The starting design is a nanobody that sits against a helix and neighbouring loops of its target, a glutaredoxin domain-containing protein from Chloroflexota. The structures are computed, and the effects on binding, however plausible, are only predictions.

Target: MAIDNITVYSSNMCGACEMVKAFLALRKVTFIERNVSTDLEGRKDLMKMGYATTPVTIIGDIHISGFDAKQIDKALKDLDTSKNEQP

Starting design: QVQLQESGGGLEQPGGSLRLSCATSGVLFILLTVGWYRQAPGKQRELVATFSYSESIDYADFVEGRFTISRDNAKNTVYLQMNGLRPEDTAVYYCHATGHDGSSGKTKDYWGQGTQVTVSS

Numbering runs sequentially along each chain, not by an antibody scheme. From the binder's CDR1 loop, L28, I30 and L31 touch the target's T53, R43, M47 and A52. In CDR2, Y53, S54 and E55 face the target helix carrying L40, R43, K44 and M47. In CDR3, H100 reaches from that helix into the loop after it. Each candidate makes one replacement in the best design so far.

The binder's H100 hydrogen-bonds to the backbone of target M47 and rests against M47, G50, Y51 and A52. Does the H100K candidate retain less predicted affinity than the starting design?

Result: Yes, it retains less. Lysine only grazes G50 and A52, and the hydrogen bond is gone. Its long, flexible chain probably places its polar tip poorly for this backbone.

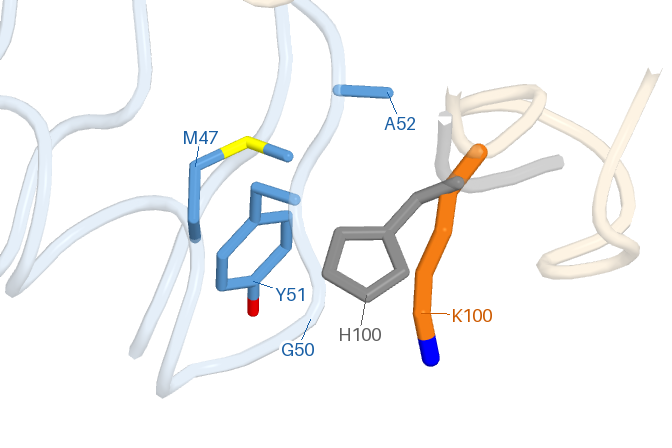
H100K beside target M47, G50, Y51 and A52, with the old side chain gray, the new one orange and target residues blue. These views use one predicted model apiece and draw its polar contacts as dashes; the text counts only contacts that most of the models share.

In CDR1, I30 leans on the target's R43. Could I30V give the binder a tighter modelled hold?

Result: No, a looser one. Valine still touches R43, while binder L28 and L31 gain contacts and H100 loses target Y51. Isoleucine's exact shape may help seat the loops, though these mixed changes do not settle the cause.

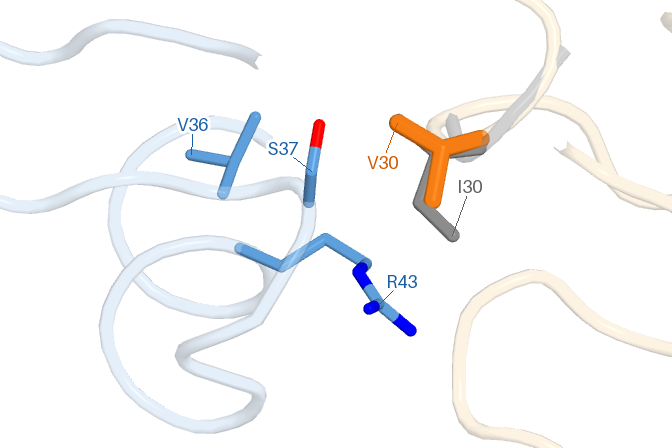
I30V with target V36, S37 and R43.

G102 in CDR3 just brushes the target's A52. Plainly put, is G102Y predicted to help or harm binding?

Result: It harms it greatly. The candidate has no reliable placement on the target. A bulky ring may not fit here, or the loop may need glycine's backbone freedom.

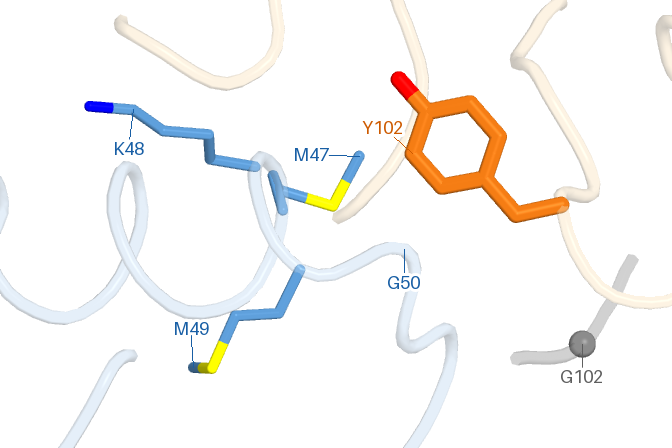
G102Y, laid onto the earlier pose, with target M47, K48, M49 and G50.

S104, also in CDR3, makes no lasting contact with the target. Does S104T leave less computed affinity than the best design so far?

Result: No, about the same. Threonine makes no lasting contact either, so its extra methyl group presumably has nothing to act on. The starting design stays in place.

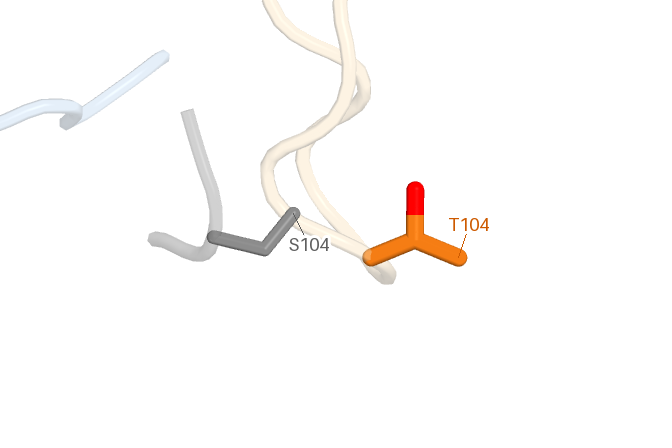
S104T, with the old binder laid onto the new pose and no target residue near enough to draw.

The binder's S54 in CDR2 lies against K44 on the target helix. Could S54A tighten the predicted hold?

Result: Yes, it is tighter, and S54A is carried forward. Alanine keeps the K44 contact. Serine's hydroxyl has no evident hydrogen bond to the target, so a small nonpolar group may better suit the hydrocarbon part of the lysine.

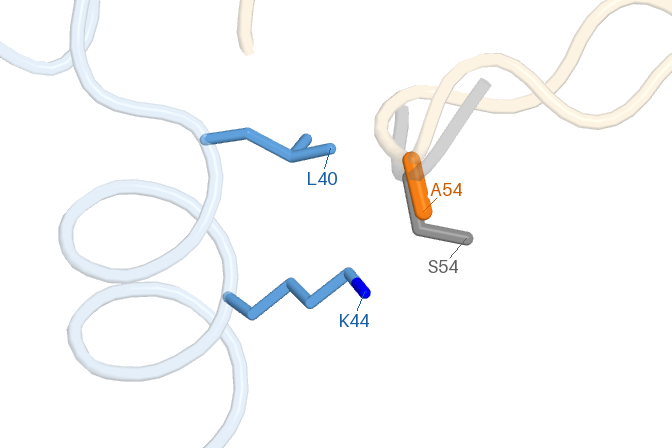
S54A with target L40 and K44.

Next door, Y53 packs against target R43, K44 and M47, and its backbone hydrogen-bonds to R43. Is Y53E expected to help or harm binding?

Result: It harms it badly. Glutamate scarcely reaches M47, and the binder shifts. CDR1 makes new contacts around target A52, but A54 leaves target K44 and E55 leaves L40. A negative charge near two basic residues seems no substitute for the ring's broad surface.

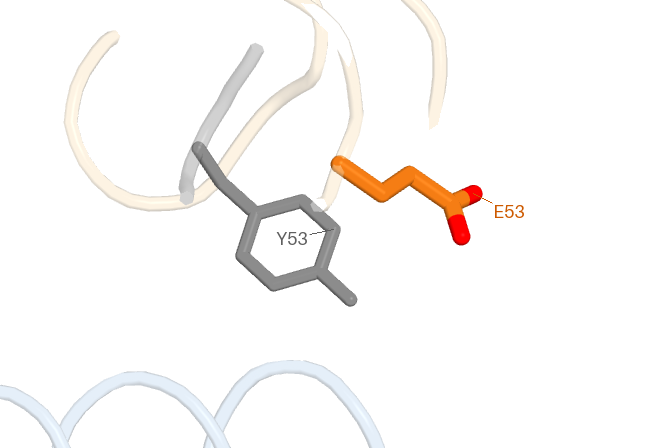
Y53E, with the old binder laid onto the new pose and no target residue near enough to draw.

Y53S puts a small polar residue in place of the same ring over target R43, K44 and M47. Does this candidate retain less predicted affinity than the best design so far?

Result: Yes, far less, and its position on the target becomes uncertain. Serine keeps a hydroxyl but cannot span three side chains, which again suggests that the ring matters.

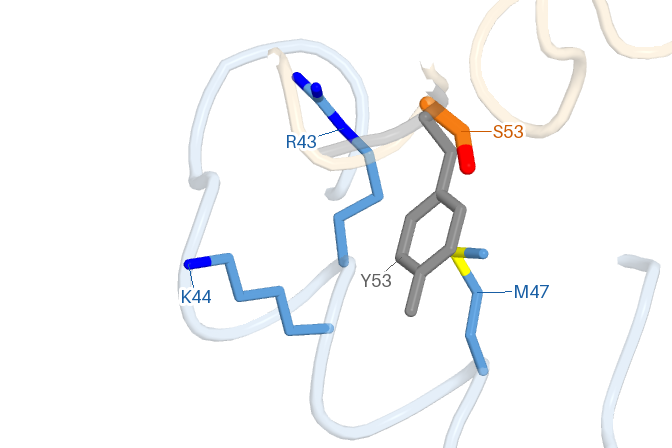
Y53S with target R43, K44 and M47.

The binder's E55 forms a salt bridge with target R43 and touches L40. Could E55G give a firmer computed grip?

Result: No, a far weaker one, with no dependable binding arrangement. Glycine has neither a charge to pair with the arginine nor a side chain to meet the leucine, and either loss could contribute.

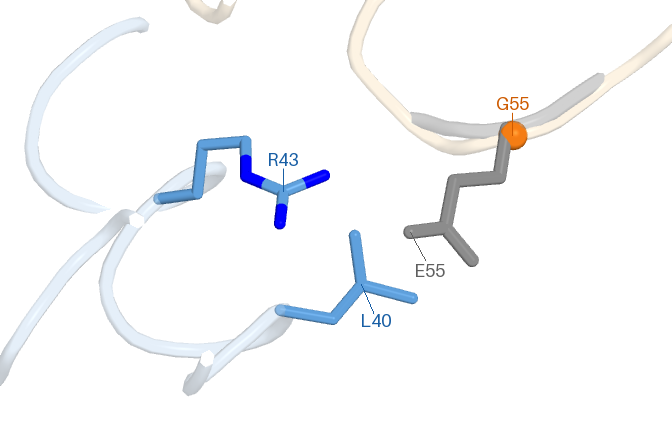
E55G, laid onto the earlier pose, with target L40 and R43.

L31 in CDR1 now nestles against target L46, M47 and A52. Does L31S help or harm modelled binding?

Result: It does great harm, and no convincing complex emerges. These target residues form a hydrophobic patch where helix meets loop, and a short, polar serine probably leaves it unfilled.

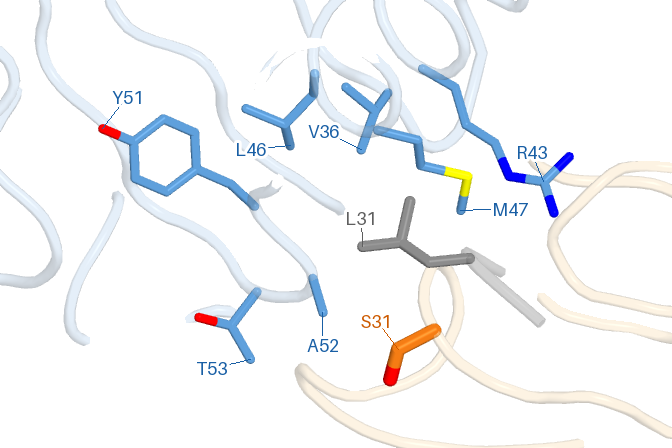
L31S with target V36, R43, L46, M47, Y51, A52 and T53.

The binder's L28 rests on the target loop at T53 and T54. Is the L28S candidate predicted to retain less affinity than the best design so far?

Result: Yes, much less, and where it would sit is unclear. Threonines offer methyl groups as well as hydroxyls, and leucine may cover that surface in a way serine cannot.

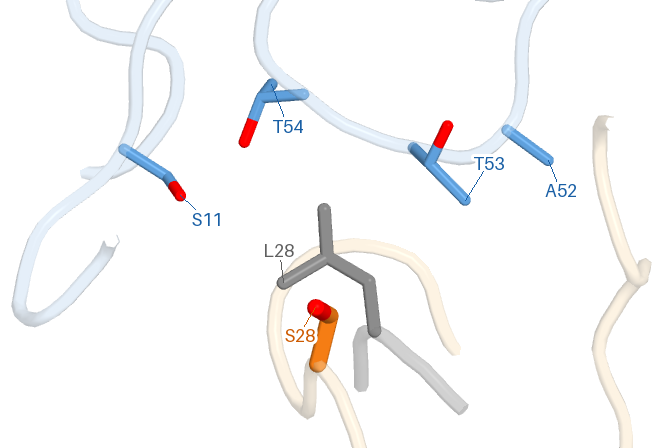
L28S with target S11, A52, T53 and T54.

In the best design so far, I30 touches target V36 and R43. Could I30L make the predicted hold tighter?

Result: No, far looser. Leucine keeps both contacts and adds S37, and binder L31 gains R43. However, Y53 stops packing on target R43, E55 loses L40 and H100 loses Y51. Moving the side chain's branch seems to unsettle the other loops, so more local contact need not mean a better interface.

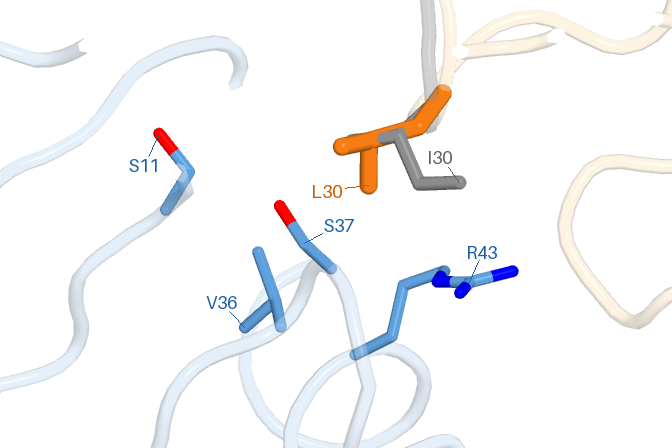
I30L with target S11, V36, S37 and R43.

L28I changes only the branching of the binder residue lying on target T53 and T54. Is it expected to help or harm binding?

Result: It harms it severely, leaving no trustworthy pose. Isoleucine matches leucine in size and is similarly hydrophobic, so shape probably matters here too.

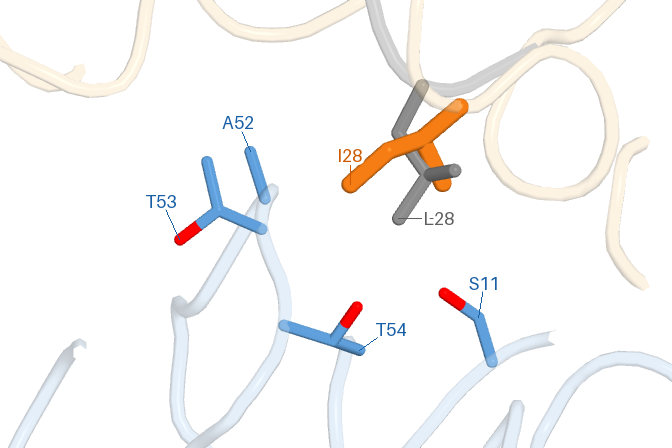
L28I with target S11, A52, T53 and T54.

E55I puts a hydrophobic side chain where the binder's glutamate meets target L40 and R43. Does it retain less computed affinity than the best design so far?

Result: Yes, far less, and the binder finds no clear seat. Isoleucine could in principle pack against L40, but it cannot pair with R43. Together with the glycine candidate, this points to the salt bridge.

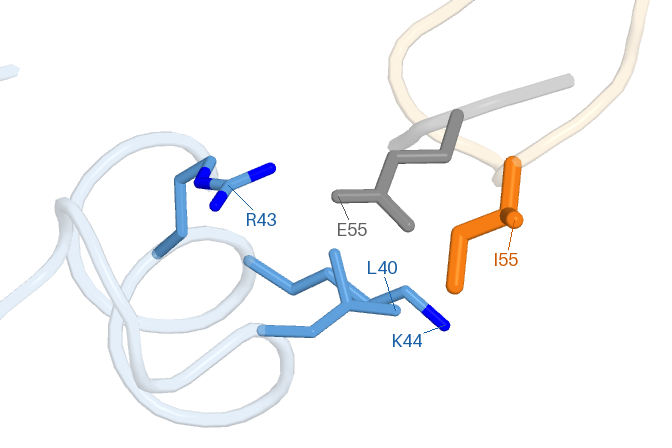
E55I, laid onto the earlier pose, with target L40, R43 and K44.

L28N offers target T53 and T54 an amide in place of the leucine that covers them. Could it strengthen the modelled hold?

Result: No, the hold is much weaker and the placement doubtful. Asparagine branches like leucine but is polar. With serine and isoleucine, this suggests that the site needs both leucine's shape and its nonpolar surface.

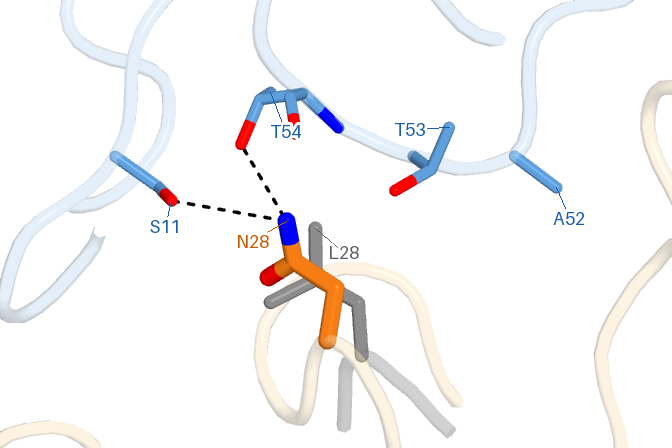
L28N with target S11, A52, T53 and T54.

The binder's A54, retained from earlier, touches target K44. Is A54F predicted to help or harm binding?

Result: It harms it greatly. Phenylalanine keeps K44 and also reaches L40, and CDR1 gains contacts, but binder H100 loses target A52. The large ring may nudge the binder out of its best fit, although the contacts alone do not explain so large a drop.

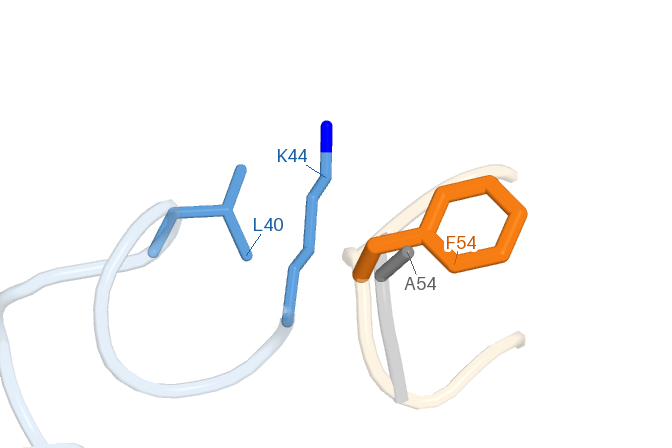
A54F with target L40 and K44.

H100 still bonds to the backbone of target M47 and touches M47, G50, Y51 and A52. Does H100N retain less predicted affinity than the best design so far?

Result: No, it holds more, and H100N is kept. Asparagine gives up packing on M47 but keeps the hydrogen bond, adds another to the backbone of Y51, and still touches G50, Y51 and A52. Its compact amide, able to donate and accept hydrogen bonds, probably matches this backbone better than histidine or lysine.

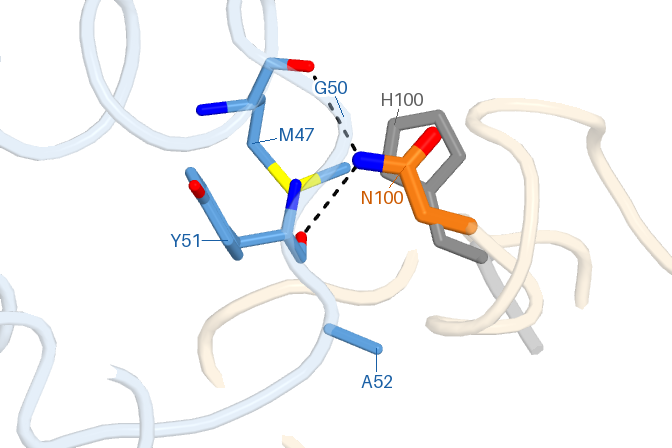
H100N with target M47, G50, Y51 and A52.

The best design overall carries S54A and H100N. It is predicted to bind far better than the starting design, with moderate confidence in the modelled interface.

Final design: QVQLQESGGGLEQPGGSLRLSCATSGVLFILLTVGWYRQAPGKQRELVATFSYAESIDYADFVEGRFTISRDNAKNTVYLQMNGLRPEDTAVYYCHATGNDGSSGKTKDYWGQGTQVTVSS

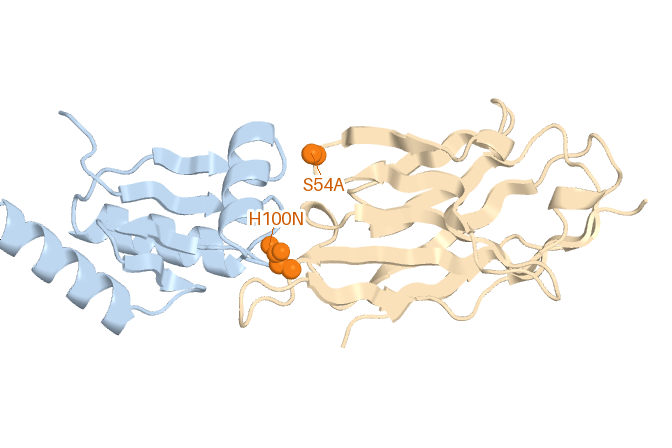
The final complex, with the target pale blue, the binder pale orange and the side chains that differ from the start as orange spheres.

For this target, the predictions favor a closely fitted hydrophobic CDR1: leucine at binder position 28 against target T53, isoleucine at 30 against R43, and leucine at 31 over M47 and A52. Along the target helix, they favor tyrosine at binder position 53 across R43, K44 and M47, a small nonpolar alanine at 54 beside K44, and glutamate at 55 to pair with R43. In CDR3, they favor asparagine at 100, bonding to the backbone of target M47 and Y51. Position 104 accepts serine or threonine.

The predictions argue against polar side chains at binder positions 28 and 31, losing the ring at 53 or the charge at 55, bulky rings at 54 and 102, and lysine at 100. Even swaps between similar hydrophobic residues at 28 and 30 are predicted to cost affinity, so shape deserves as much attention as chemistry.